# Reading an Interface One Replacement at a Time

Let us begin with the surface the binder covers. It is a mixed one: a sheet lined with aromatic side chains and dotted with acids, bordered by loops that carry lysines and exposed backbone, with a polar tail at one edge. The target is a nuclear transport factor 2 family protein from Oxalobacteraceae, possibly one domain of a longer chain. The binder is a small protein of three helices.

Target sequence: MKIVFSFAVLTCSLLLSLHQPASAENTGVSEKQVGKIIGQFQDAIKNKDIAGFMGLFLREDVTWTAAYTDASVERYNASIKNTKEPLATRVQAGGSPRKFIESIAKNKAPQSEIFSNVRIDTDGDIAHVWFDYTFMVGTYKSAWGKESWQLVRTETGWKISAVTWSSEENPVQPDA

Starting binder sequence: SAGVLAALEAVVDKAEGTDDPALRQTYRVQIDALLPESDRYVAHQAQIAPKGGENLVERLEETSEYKKRAYEELSKALG

Predicted structure:
């Protein structure tokens, strides 16, 4: 009786352990938590919410880097050729999430970033997000491209540790 | 357009390059006409800037303020 119960419990425990994919369950929870960060990022821009936006990041000096398309760089440089403005290069220097959200709050126009085709990849400890974006000023599509996030899970939740994006700037500016 | 920046820069350079009071007054009038257009251009660039454009906008705003102060000093010196 003791040996039969011990074997049955061990067998059931082993089968239950083999049928409980803890890694898959943790991954599913992590995908939903990272998905919430994506929503909060968009909401903070729309609401011009500096504190809410900055709370999404691991620290002040996370990677915050744009790569402009060749066409966008060429158009910008042509537009300034008779000025003393410095030529643009493909990569934005000196960006930060704080400078970005402060510029959003300073601008009285409604602004938003619209995401589509969002892909989240995570092992429960780190995550990568890849998506299409369009940056809006009112109804004007100011720029679009691809965006990539790196995230880490901390004791206080998921935090963005790096943001990079490609930027195709709209060749047609609205009237002033 | 960015062309207003070039036009303003050119007239300011001409004003700084002469001591002739009649020419400086002509250039002062031209600067007065161009400054509001330059301010509108910079404000427009700030309004439509995409994510990542904030450093460019900051530079345009700083340059605009510097030119306004230079014009004010020019006008003050001419009396």
């Amino acid at each position: 009786m003791k040996i039969v119960f011990s074997f049955a419990v061990l067998t059931c425990s082993l089968l239950l352990s083999l049928h409980q994919p803890a890694s898959a369950e943790n991954t599913g929870v992590s995908e939903k938590q990272v998905g919430k960060i994506i929503g909060q990022f968009q909401d903070a821009i729309k609401n011009k919410d500096i504190a809410g936006f900055m709370g999404l990041f691991l620290r002040e000096d996370v990677t915050w880097t744009a790569a402009y398309t060749d066409a966008s760089v060429e158009r910008y440089n042509a537009s300034i050729k008779n000025t003393k403005e410095p030529l643009a290069t493909r990569v934005q220097a000196g960006g930060s999430p704080r400078k970005f959200i402060e510029s959003i709050a300073k601008n009285k126009a409604p602004q938003s970033e619209i995401f589509s085709n969002v892909r989240i990849d995570t092992d429960g400890d780190i995550a990568h997000v890849w998506f299409d974006y369009t940056f809006m000023v009112g109804t004007y599509k100011s720029a679009w491209g691809k965006e990539s996030w790196q995230l880490v899970r901390t004791e206080t939740g998921w935090k963005i540790s790096a943001v990079t994006w490609s930027s195709e700037e709209n060749p047609v500016q609205p009237d002033a | 357009s960015a062309g207003v920046l070039a036009a303003l820069e050119a007239v300011v350079d001409k004003a700084e390059g002469t001591d002739d009071p009649a020419l400086r007054q002509t250039y002062r009038v031209q600067i007065d006409a161009l400054l509001p257009e330059s301010d509108r251009y910079v404000a427009h660039q700030a309004q439509i800037a995409p994510k990542g454009g904030e450093n460019l906008v900051e530079r345009l705003e700083e340059t605009s303020e510097y030119k306004k102060r230079a014009y004010e000093e020019l006008s003050k010196a001419l009396g």

Every structure and every outcome described here was computed by a prediction model; nothing was measured.

In the starting model, the loop between the binder's helices 2 and 3 sat over the sheet. There, binder K51 lay among target W64, F100, F135 and W165 and formed salt bridges with target E113 and E147. Helix 1 faced the target loop around K84, helix 2 ran towards the tail at Q173 and P174, and helix 3 passed K99. Each trial below altered the best design so far, which I will call the parent sequence.

## Trial 1: G to R at position 53

The replacement of G53, in the loop before helix 3, gave a better predicted binder, and it became the parent sequence. G53 had made only slight contact with target Y68. R53 packed against Y68 and formed a salt bridge with target E169. The likely reason is charge: a positive side chain had been placed beside an acid.

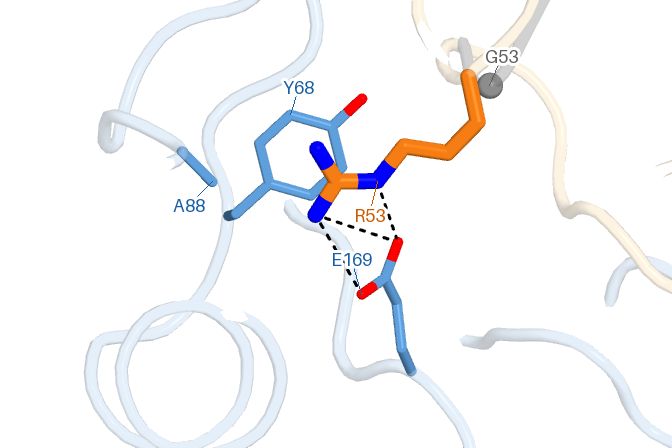
Close-up of G53R with target Y68, A88 and E169; the old side chain is gray, the new one orange and the target's residues blue. Dashes in these pictures mark polar contacts in a single prediction; some don't hold up in repeat predictions, and the text doesn't count them.

## Trial 2: E to D at position 54

At the start of helix 3, this replacement made a far poorer predicted binder, so the parent sequence stood. E54 had hydrogen-bonded to target Q92 and packed on F100. D54 turned to K99 and S103 instead, and nearby K51 lost its packing on E113 and F135. Aspartate keeps the charge but is shorter, which may be why the earlier contacts were not held.

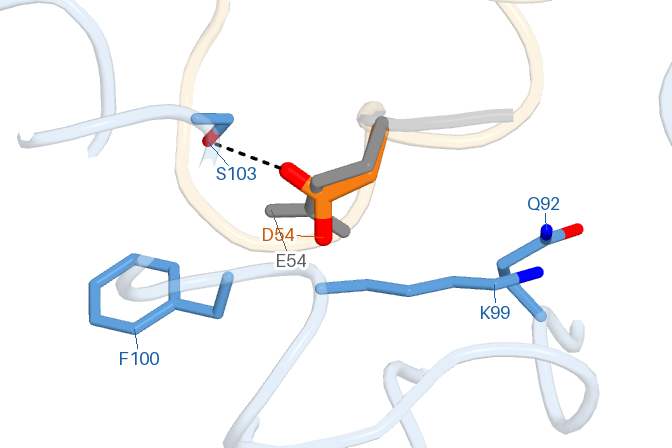
Close-up of E54D with target Q92, K99, F100 and S103.

## Trial 3: A to T at position 2, A to L at position 6, H to N at position 44

Together these replacements were inferior by the score, and the parent sequence was kept. In helix 1, T2 still only grazed the target, while L6 exchanged A6's contact with N82 for one with T83. In helix 2, H44 had hydrogen-bonded to the backbone of P174 and packed on P174 and A176; N44 kept only faint contact with the tail. The smaller N44 side chain may have contributed, but the three changes cannot be separated.

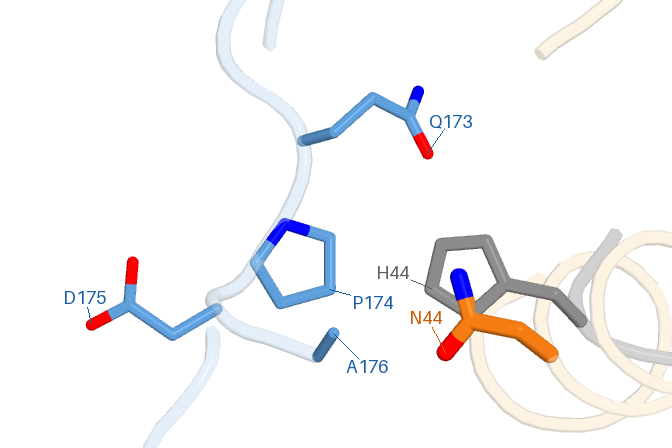
Close-up of H44N with target Q173, P174, D175 and A176.

## Trial 4: Q to L at position 47

Predicted binding was far weaker with this helix 2 replacement, and the parent sequence did not change. Q47 had packed on target A109, while its backbone hydrogen-bonded to N107. With L47, the model no longer settled on a reliable placement of the binder. Leucine has the same backbone as glutamine, so the contacts alone do not explain so large a drop.

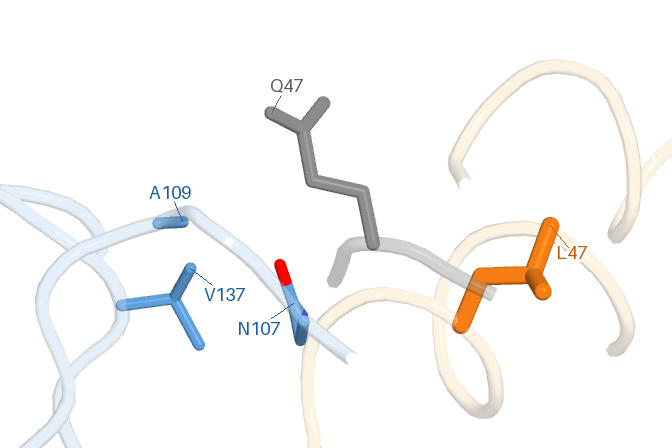
Close-up of Q47L with target N107, A109 and V137.

## Trial 5: A to F at position 46, I to L at position 48, E to Q at position 54

This trio was predicted to be very harmful, and the parent sequence stayed in place. A46 had barely met N107. I48 had packed on Y140, Q173 and P174, with a backbone hydrogen bond to S142, and E54 had contacted Q92 and F100. No dependable arrangement was predicted for the new version, so its contacts cannot be compared, nor the blame divided.

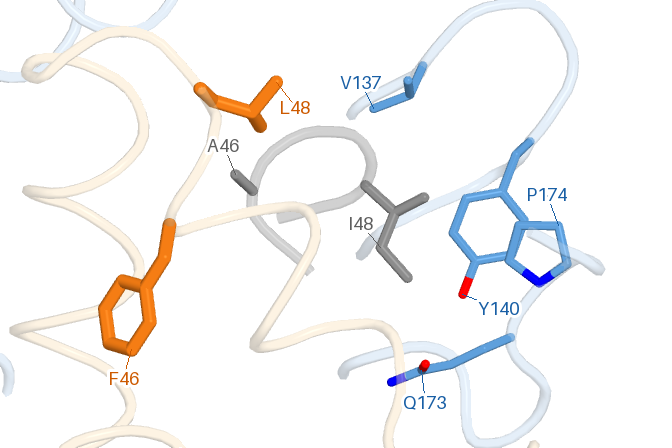
Close-up of I48L and A46F, laid onto the earlier design's pose, with target V137, Y140, Q173 and P174.

## Trial 6: A to Y at position 46, Q to Y at position 47, P to N at position 50

By the score this combination was far inferior, leaving the parent sequence as it was. Two aromatic rings had entered helix 2, and the loop had lost P50, which had packed on target S142, A143 and E169. Once again the model found no trustworthy placement. The bulk of the tyrosines may have been hard to fit, though the trial could not test that separately.

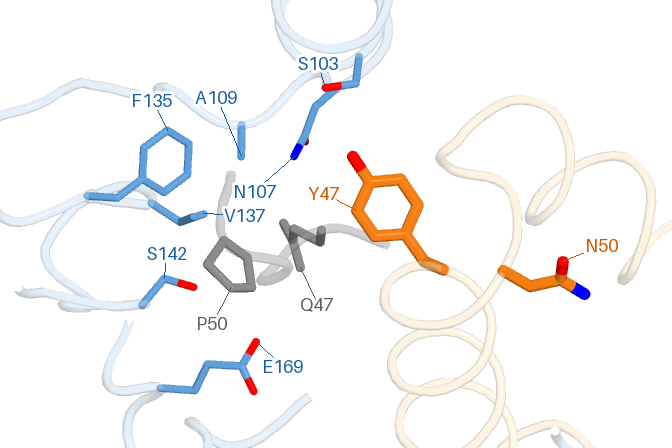
Close-up of P50N and Q47Y, laid onto the earlier design's pose, with target S103, N107, A109, F135, V137, S142 and E169.

## Trial 7: A to M at position 49

Here the single loop replacement was a poorer predicted binder and was not carried forward. A49 had sat lightly against Q111, F135, V137 and S142. M49 added only a light touch on S103, while neighbouring P50 lost its packing on S142 and A143. The larger side chain probably disturbed its neighbour more than it helped.

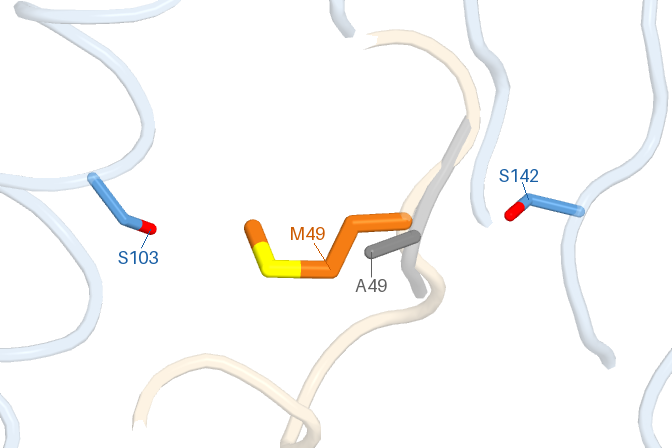
Close-up of A49M with target S103 and S142.

## Trial 8: N to E at position 55

This helix 3 replacement was predicted to be harmless, with no real change either way, and the parent sequence was retained. N55 had hydrogen-bonded to the backbone of A93 and to K99. E55 gave up the A93 bond but gained one with Q92, packing on G94 and a salt bridge with K99. The new charge pairing may have roughly paid for what was lost.

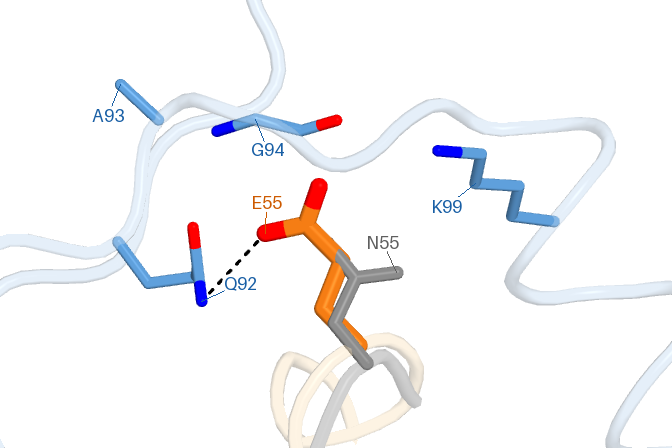
Close-up of N55E with target Q92, A93, G94 and K99.

## Trial 9: E to D at position 9

In helix 1, the shorter acid proved a better predicted binder and entered the parent sequence. E9 had contacted T83 and K84, but its negative charge also lay close to target E85. D9 kept the packing on K84 and the hydrogen bond to that residue's backbone, without the close approach to E85. Relief of that repulsion is a plausible reason.

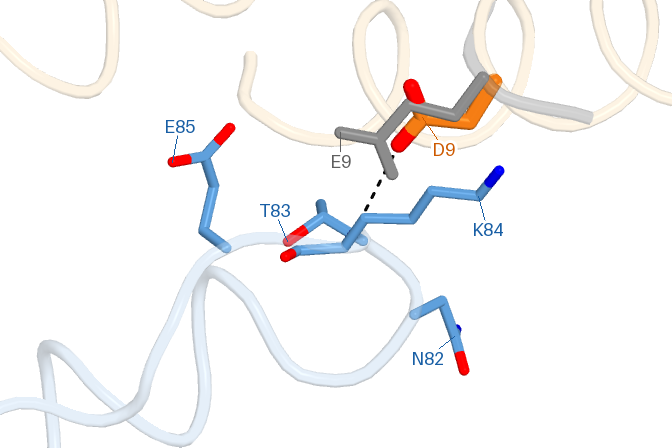
Close-up of E9D with target N82, T83, K84 and E85.

## Trial 10: A to K at position 46, K to Y at position 67, K to A at position 76

As a group, these replacements were superior by the score, and all three joined the parent sequence. K46, in helix 2, touched N107 as lightly as A46 had. Positions 67 and 76, in helix 3, had no steady contact with the target before or after. The interface therefore offers no explanation, and none of the three can be given the credit.

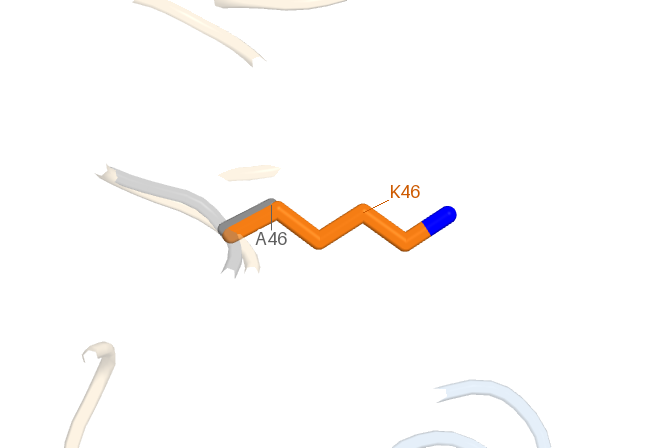
Close-up of A46K, with no target residue close enough to be drawn.

## Trial 11: R to I at position 53

Predicted binding was far weaker after this replacement, and R53 remained in the parent sequence. I53 still packed on Y68, but the salt bridge with E169 was gone. D9 also shifted, exchanging its bond to the backbone of K84 for a salt bridge with that lysine. Since the contact with Y68 survived, the missing positive charge is the likelier cause.

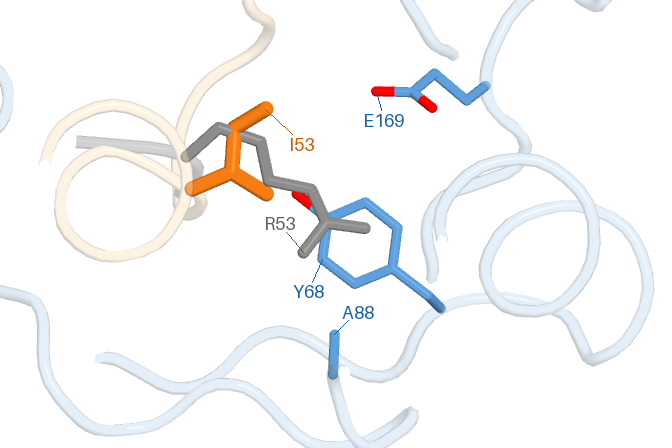
Close-up of R53I with target Y68, A88 and E169.

## Trial 12: E to D at position 54

Tried again on the newer parent sequence, this replacement was inferior by the score, though by less than before, and E54 was kept. E54 had packed on F100; D54 packed on K99 instead. The backbone hydrogen bond from G52 to Q92 also disappeared. As in the earlier test, the shorter side chain seems to have reached a less useful partner.

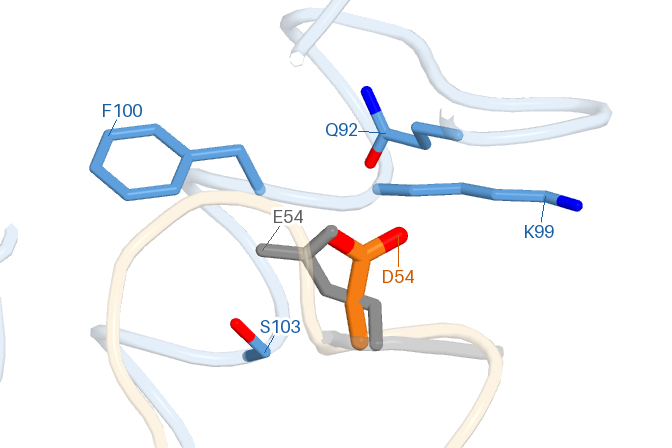
Close-up of E54D with target Q92, K99, F100 and S103.

## Trial 13: I to L at position 48

Even this near-neutral exchange in helix 2 was a poorer predicted binder, so I48 stayed in the parent sequence. L48 made the same listed contacts as I48: packing on Y140, Q173 and P174, and a backbone hydrogen bond to S142. The two side chains are equal in size but branch differently. A subtle difference in fit is possible, but the contacts do not show it.

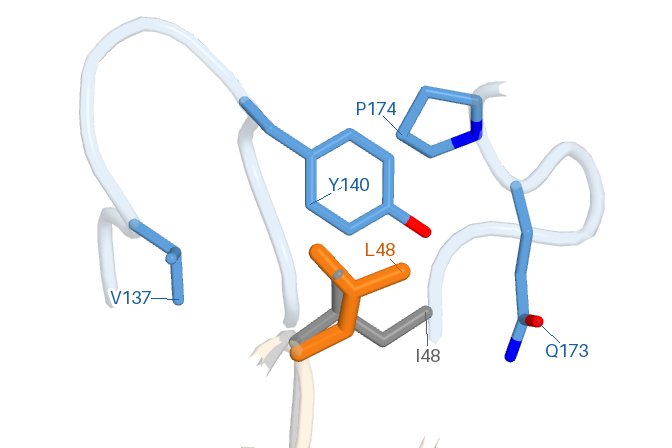
Close-up of I48L with target V137, Y140, Q173 and P174.

## Trial 14: L to I at position 5, R to M at position 53, R to V at position 59

The combination was predicted to be very harmful, and the parent sequence was unchanged. I5 kept L5's packing on T83. M53 packed on Y68 and Y76 but lost the salt bridge with E169, while V59 moved from P86 to E85. Loss of charge at position 53 again fits the result, although the other two changes may have contributed.

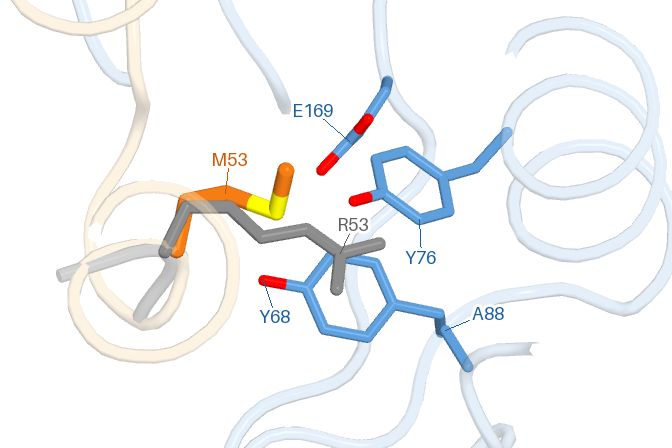
Close-up of R53M with target Y68, Y76, A88 and E169.

## Trial 15: P to G at position 50

By itself, this loop replacement made a far poorer predicted binder, and P50 was retained. P50 had packed on S142, A143 and E169, where G50 left only faint contact. Some bonds appeared elsewhere, including one from K51's backbone to W165, but helix 1 lost contacts with N82, T83 and K84. Glycine has no side chain with which to fill the space, a likely part of the problem.

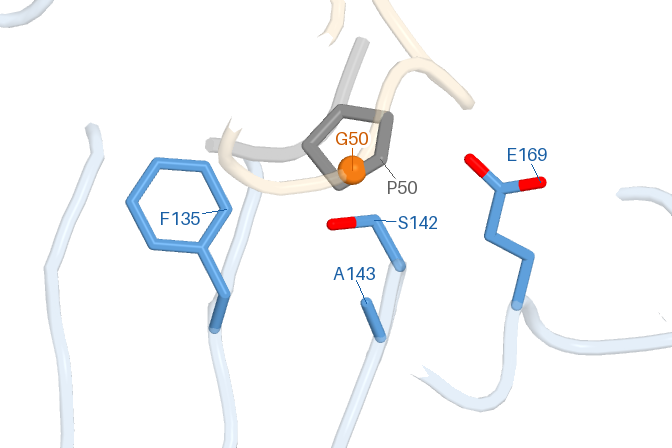
Close-up of P50G with target F135, S142, A143 and E169.

## Trial 16: Q to F at position 45, A to R at position 49, E to Q at position 58

Predicted binding was far weaker with these three together, and the parent sequence stood. F45 lost Q45's hydrogen bond to Q173, and Q58 lost E58's salt bridge with K99. R49 did gain a salt bridge with E169 and packing on Y76. Those gains evidently did not make up for the whole set of changes, but no single replacement can be blamed.

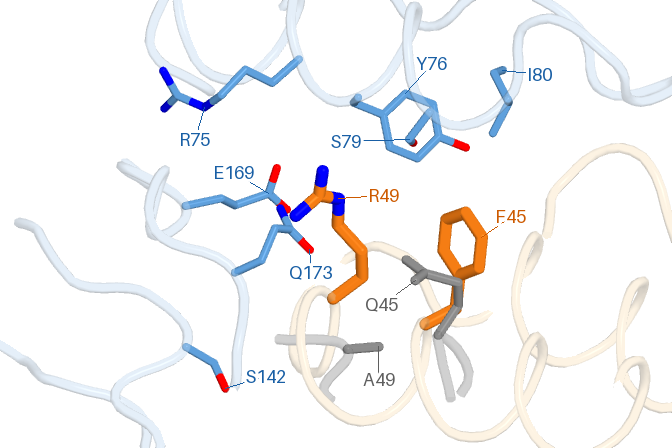
Close-up of A49R and Q45F with target R75, Y76, S79, I80, S142, E169 and Q173.

## The overall best

The best design was the parent sequence left after the last trial. It carried R53, D9, K46, Y67 and A76, and was a far better predicted binder than the starting design.

Final binder sequence: SAGVLAALDAVVDKAEGTDDPALRQTYRVQIDALLPESDRYVAHQKQIAPKGRENLVERLEETSEYYKRAYEELSAALG

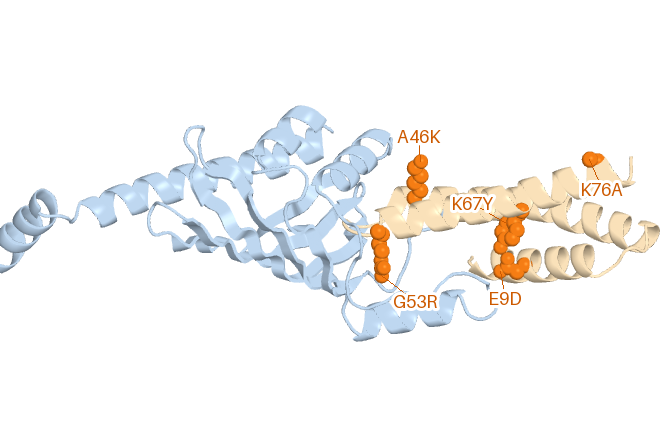
The whole final complex, with the target pale blue, the binder pale orange and the side chains that differ from the start shown as orange spheres.

## What this target wants from a binder

The predictions favor a positive side chain at binder position 53, facing target E169. Isoleucine there kept the contact with Y68 and still fared far worse. Beside it, they favor proline at 50 for packing on S142, A143 and E169, and a small residue at 49, where methionine did worse.

K51 appears central, with its two acidic partners and aromatic surroundings, but it was never replaced, so its importance is inferred from contacts alone.

In helix 3, the predictions favor glutamate over aspartate at 54. Position 55 is more tolerant: a polar asparagine or an acidic glutamate served about equally near K99. An acid at 58 also pairs with K99, though its loss was tested only in company.

In helix 2, glutamine at 47 and isoleucine at 48 are favored over leucine, for reasons the contacts leave open. H44 and Q45 meet the polar tail and seem worth keeping, with less certainty because their replacements came in groups. In helix 1, a short acid at 9 suits K84 while keeping clear of E85.

What to avoid, then, is losing the charge opposite E169, emptying the space filled by P50, or crowding position 49. Bulky aromatics at 46 and 47 appeared only in failed combinations, which calls for caution rather than a rule.